# Designing a minibinder against a putative repressor-like protein

The binder covers a largely helical surface of a putative repressor-like protein. This surface joins the target's first helix and the loop after it with a helical stretch near the C-terminus, mixing hydrophobic and charged side chains.

Target sequence: MSIISERIQEALYAKDMKQSDLVEKTGISKSSISTYISGAFEPKQKNLYKIAKALNVDPSWLIGNDVPMDMEGNGLFSNYELASFAVKIRNDLEAQQLLKIYYNELTKENRKLLIEIAKGLSGN

The starting binder, 88 residues long: PSREEVVELVRMALSQLEGLYEAGEVGSAEARQIYASIWNILRHGSSSEKAKEVAEMAFKAYNADDPEEKRELVKELIELVREWLGEQ

A model of the two together, with the target as the first chain:
Amino acid sequence: MSIISERIQEALYAKDMKQSDLVEKTGISKSSISTYISGAFEPKQKNLYKIAKALNVDPSWLIGNDVPMDMEGNGLFSNYELASFAVKIRNDLEAQQLLKIYYNELTKENRKLLIEIAKGLSGN
Amino acid sequence: PSREEVVELVRMALSQLEGLYEAGEVGSAEARQIYASIWNILRHGSSSEKAKEVAEMAFKAYNADDPEEKRELVKELIELVREWLGEQ
């Protein structure tokens, strides 16, 4: 419901963390974390920074600002786009094989070459 | 995203979720990815009350530690996704 509650959930998914991990890492009570996640209450500044630190996210992003989730950036894709690709790839054997070759068989230089070829085929 | 694109993605996710449920793999890394995908797709792709219920159930399933509780939540999630799809 609230932007903060939504972004806590988004960060938990992105970091492959559970709500219980957040409780443990922040030391904030389970009931308080639950209310922040449901949107019943918003964390005040002290708890907001504890949550941001535990999630390894930018506090400015967490409160709803249009900035990257963390300082390393989130690459080319929104979380929606990543979720869409995850669903598609799981039943696409050719895409899976391409990813397997990319990560397991190509050098960093040949990965860059493959990306250039793909751009050329797409008209970019 | 278009409504039709969102529906197609959710239908694909449902098929994957049903397969993981039947295989008894609701606690796997693959299952966690499906819960996250359903949440992200519906959070951005639908404003309906049913979509909110689905997203909430996906988050509950993602967070459940007890295997029996998780399996029950995933069964309910599957039913809610089917209901959402039937409304489209």

All structures and effects on binding here are a model's predictions, plausible but unmeasured. Each variant is built on, and compared with, the best design so far, called the working design. Target residues are labelled as such; all others belong to the binder.

## Variant 1

Problem: How does the starting design respond to A36G/R43Y in helix 2 plus Y62W in helix 3?

Solution: It ranks about the same, so nothing is kept. G36 nearly loses touch with target Y13. Y43 trades arginine's salt bridges to target E6 and E10 for a hydrogen bond to E6. W62 still hydrogen-bonds to the backbone of target M17, but no longer to that of target L12. Gains and losses may cancel.

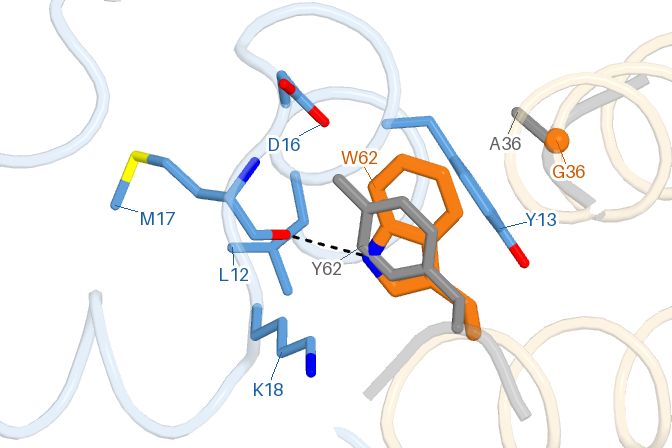
Y62W and A36G beside target L12, Y13, D16, M17 and K18, with old side chains gray, new ones orange and target residues blue. Only one of the repeated predictions is pictured each time, with dashes for its possible hydrogen bonds; the text counts only contacts that most of the models share.

## Variant 2

Problem: What does M12A in helix 1 do together with S37E/H44N in helix 2?

Solution: The variant ranks lower and is dropped. Originally M12 lies against target V87 and K88, S37 against target A83, and H44 against target Y80. The new complex cannot be placed reliably, and any of the three mutations could be responsible.

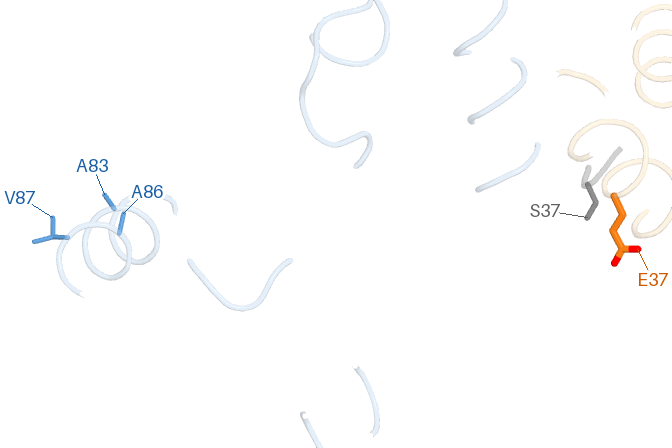
S37E with target A83, A86 and V87.

## Variant 3

Problem: What follows from G19S in helix 1 and S37D/R43Y in helix 2?

Solution: Predicted affinity increases, and this becomes the working design. D37 keeps serine's contact with target A83, reaches target V87 and forms a salt bridge with target R90. Y43 again hydrogen-bonds to target E6, and H44 gains a hydrogen bond to target E10. Position 19 has no lasting contact before or after. The new charge pair is a plausible cause, but no mutation is isolated.

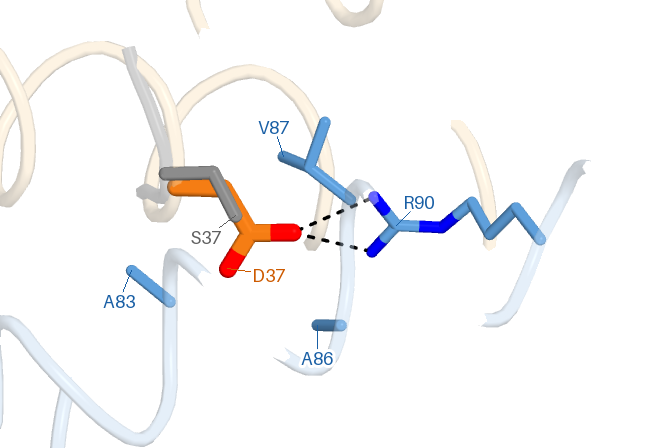
S37D with target A83, A86, V87 and R90.

## Variant 4

Problem: How does M12F alone, in helix 1, affect the design?

Solution: It is predicted to bind far worse and is discarded. M12 rests on target V87 and K88, whereas F12 yields no dependable binding geometry. A flexible methionine probably settles where a rigid ring cannot.

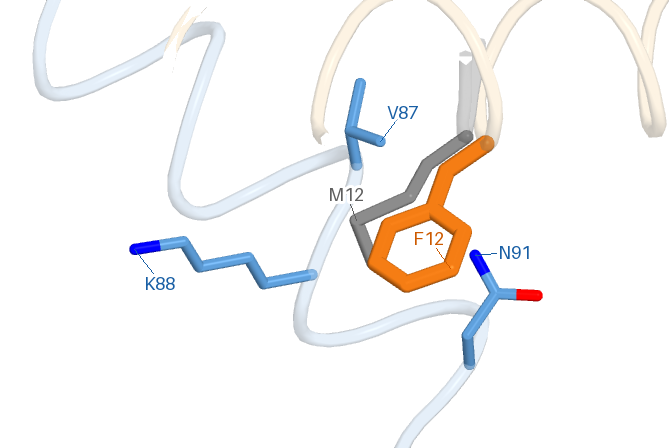
M12F with target V87, K88 and N91.

## Variant 5

Problem: What happens with D37E, which lengthens the helix 2 acid by one carbon?

Solution: Predicted affinity decreases sharply, so D37 stays. Aspartate fits against target A83 and V87 while pairing with target R90; glutamate leaves the complex unsettled. Since the charge is unchanged, length seems to matter. Variant 2 also carried E37, consistent with a site suited to short side chains.

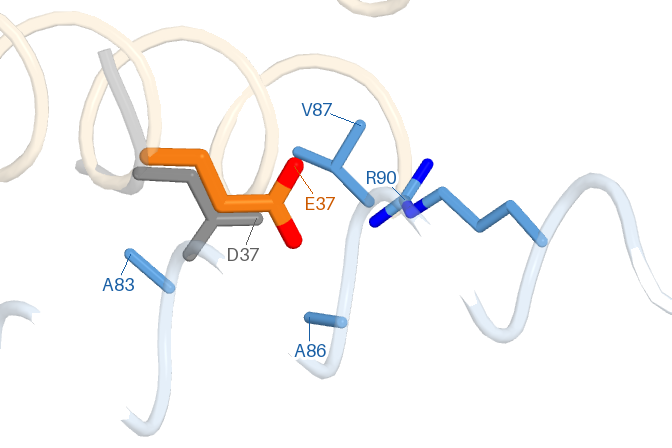
D37E with target A83, A86, V87 and R90.

## Variant 6

Problem: Where does A36I/Y62F, spanning helices 2 and 3, rank?

Solution: It ranks lower and is set aside. A36 touches target Y13, while Y62 lies along target Y13, M17 and K18 and hydrogen-bonds to the M17 backbone. No reliable structure of the complex emerges. Added bulk at 36, the missing hydroxyl at 62, or both could be the cause.

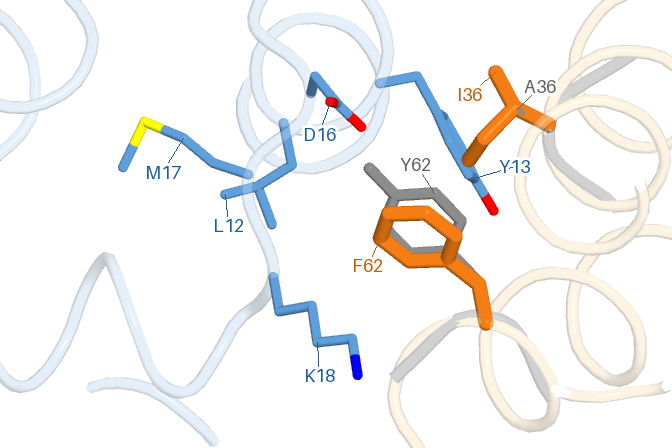
Y62F and A36I laid onto the earlier pose, with target L12, Y13, D16, M17 and K18.

## Variant 7

Problem: What is the effect of P1R/A64V, at the N-terminus and in the loop after helix 3?

Solution: The design ranks worse, and neither mutation is kept. P1 sits against target Y80, and A64 only grazes target K18. Losing proline's ring contact might matter, but the variant's placement is too uncertain to tell.

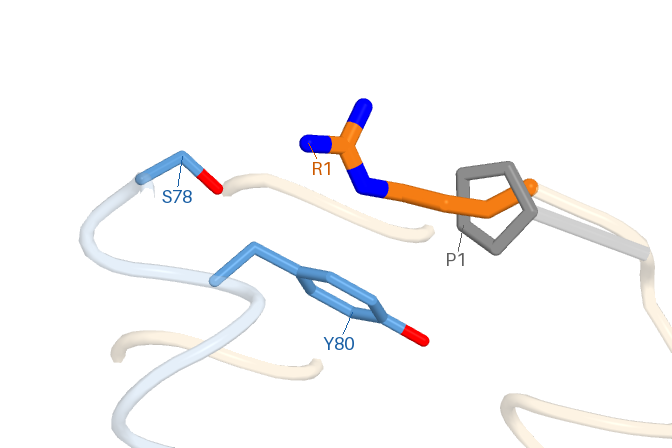
P1R laid onto the earlier pose, with target S78 and Y80.

## Variant 8

Problem: What does N40I do in the middle of helix 2?

Solution: The modelled interaction gets stronger, and I40 joins the working design. Asparagine only brushes its neighbours, whereas isoleucine packs against target Y13, N79 and A83. A hydrophobic side chain probably fills this junction between the target's helices better. D37 also gains a hydrogen bond to target Y13, though Y43 loses its bond to target E6.

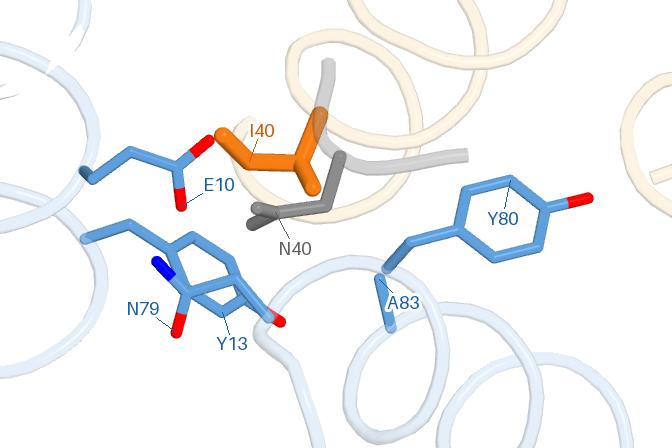
N40I with target E10, Y13, N79, Y80 and A83.

## Variant 9

Problem: How does Y62W in helix 3 fare on its own?

Solution: It ranks far lower, so Y62 remains. Tyrosine touches target M17 and hydrogen-bonds to its backbone, but tryptophan finds no stable contact. D37 and I40 also lose hold of target Y13. Variant 1 accommodated W62 alongside G36 and a different set of neighbours, so the larger ring's cost apparently depends on its surroundings.

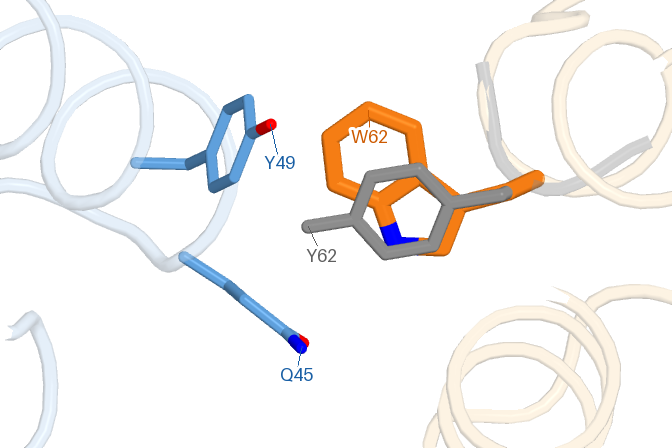
Y62W, with the old binder laid onto the new pose and target Q45 and Y49 drawn.

## Variant 10

Problem: What comes of A36G alone, removing a methyl group from helix 2?

Solution: The variant ranks higher and becomes the working design. Direct contact between position 36 and target Y13 almost vanishes. Elsewhere, F59 gains packing on target Q9, and Y62 and D65 gain hydrogen bonds to the target's L12 backbone and S20, respectively, although W39 loses one to target Q9. Glycine usually destabilizes helices, but here the extra room may let the surfaces settle together.

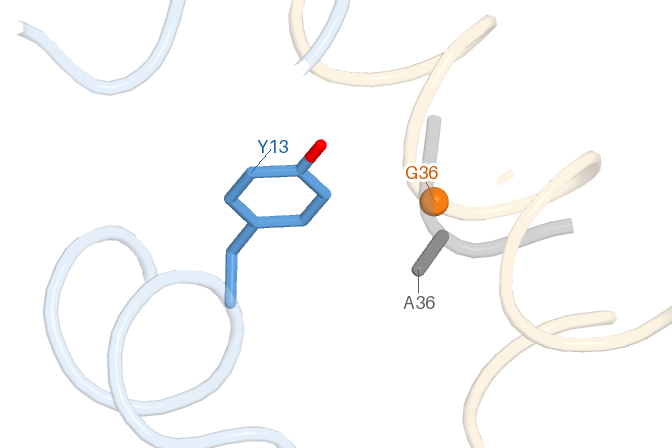
A36G with target Y13.

## Variant 11

Problem: What do three tyrosines, R32Y/Q33Y/N63Y, do in helices 2 and 3?

Solution: The design is predicted to bind much worse and is dropped. Beforehand, R32 forms a salt bridge with target D16, Q33 makes only glancing contacts, and N63 hydrogen-bonds to the target's Q19 backbone. The variant has no trustworthy pose. Bulky rings may suit this polar edge poorly, but their separate effects are unknown.

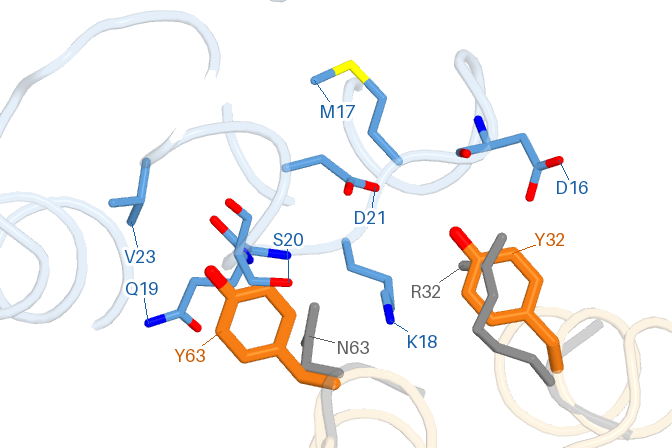
N63Y and R32Y laid onto the earlier pose, with target D16 through D21 and V23.

## Variant 12

Problem: How does R32D in helix 2, combined with A55R in helix 3, compare?

Solution: Predicted affinity increases, and both mutations are carried forward. R32 pairs with target D16 but also lies against the positively charged target K18. D32 forms a salt bridge with that lysine instead, while D65 loses its own. R55 comes just within reach of target E6, and W39 regains its hydrogen bond to target Q9. Better charge matching may help, though neither mutation is tested alone.

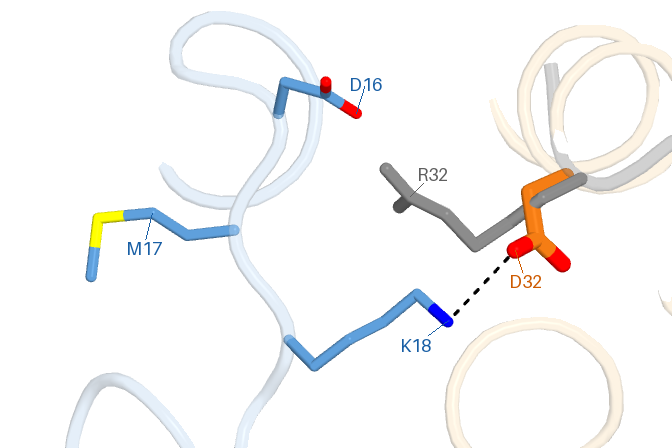
R32D with target D16, M17 and K18.

## Variant 13

Problem: What does A13G change in helix 1?

Solution: The ranking is essentially unchanged, and A13 stays. G13 largely gives up alanine's contact with target V87. L9 loses that residue too, but I41 picks it up, which may compensate.

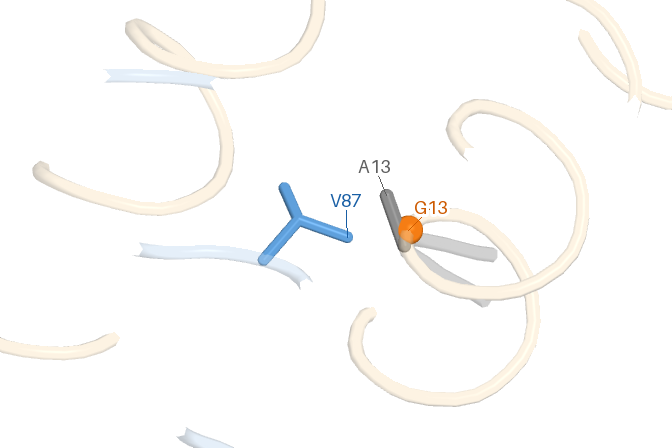
A13G with target V87.

## Variant 14

Problem: How do Y43Q/H44L in helix 2 and E56N in helix 3 perform together?

Solution: The modelled interaction gets weaker, so the variant is discarded. Q43 still hydrogen-bonds to target E6 but lacks tyrosine's packing on target E6 and E10. L44 keeps contact with target Y80 but cannot hydrogen-bond to target E10 as histidine does. Position 56 only skims target M1 either way. The losses seem to outweigh a new salt bridge from R55 to target E6.

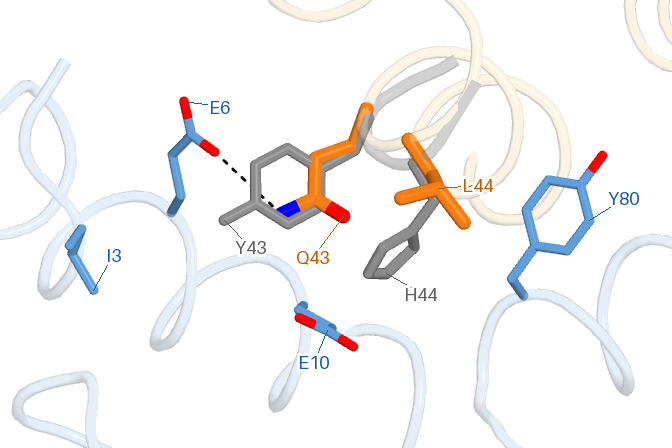
Y43Q and H44L with target I3, E6, E10 and Y80.

## Variant 15

Problem: What results from N63Q, a longer amide at the end of helix 3?

Solution: It ranks worse, and N63 is retained. Both amides hydrogen-bond to the backbone of target Q19, and glutamine even adds packing on that residue. The contacts do not explain the decline.

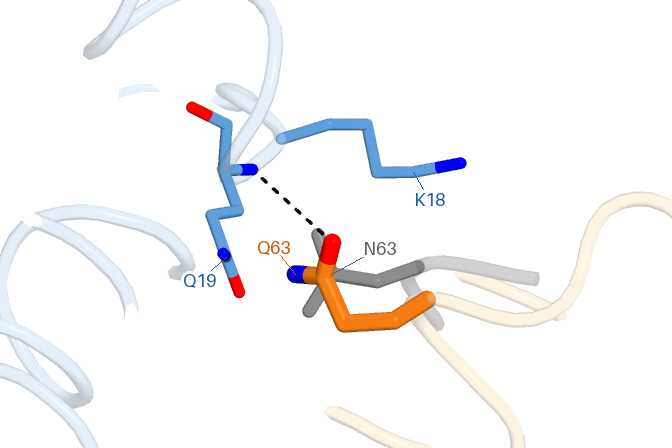
N63Q with target K18 and Q19.

## Variant 16

Problem: What is the outcome of Q16D in helix 1 with I34G in helix 2?

Solution: Predicted affinity decreases greatly, and the working design stands. Q16 hydrogen-bonds to the target's V87 backbone, R90 and N91. D16 keeps the bond to target N91 and forms a salt bridge with target R90, but loses the backbone bond and its packing on R90. G34 all but loses isoleucine's contact with target R90. The added charge apparently cannot offset these losses, though the two mutations' shares are unknown.

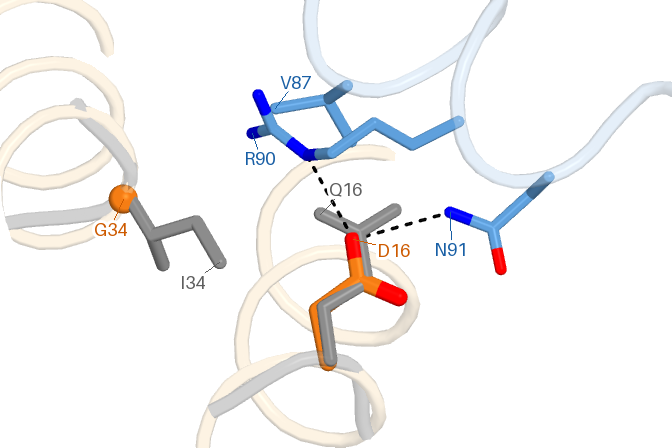
Q16D and I34G with target V87, R90 and N91.

## The final design

The best design is variant 12, carrying G19S/R32D/A36G/S37D/N40I/R43Y/A55R. It ranks far higher than the start, and its interface is predicted with confidence.

Final sequence: PSREEVVELVRMALSQLESLYEAGEVGSAEADQIYGDIWIILYHGSSSEKAKEVREMAFKAYNADDPEEKRELVKELIELVREWLGEQ

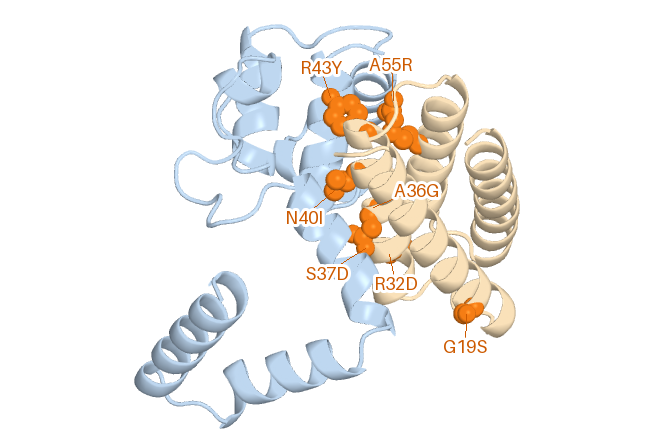
The whole final complex, with the target pale blue, the binder pale orange and side chains that differ from the start as orange spheres.

## What this target wants from a binder

The predictions favor well-fitted hydrophobic packing at the centre: isoleucine at 40 against target Y13, N79 and A83, glycine at 36 leaving room beside target Y13, and flexible methionine at 12 on target V87 and K88. L9, W39, I41 and F59 also carry the modelled interface, although no variant tests them.

Around this core, the predictions favor short acids facing the target's basic residues: D37 at target R90 and, with less direct evidence, D32 at target K18. Y62 and N63 supply hydrogen bonds to the backbone around target M17 and Q19. Combined mutations also suggest keeping Y43 and H44, rings that both pack and hydrogen-bond, near target E6 and E10, and Q16 and I34 around target R90.

The clearest changes to avoid add size at these fitted sites: phenylalanine at 12, glutamate at 37, tryptophan at 62 and, less severely, glutamine at 63. Even when charge or chemical class is preserved, a side chain of the wrong length or shape can lower predicted affinity.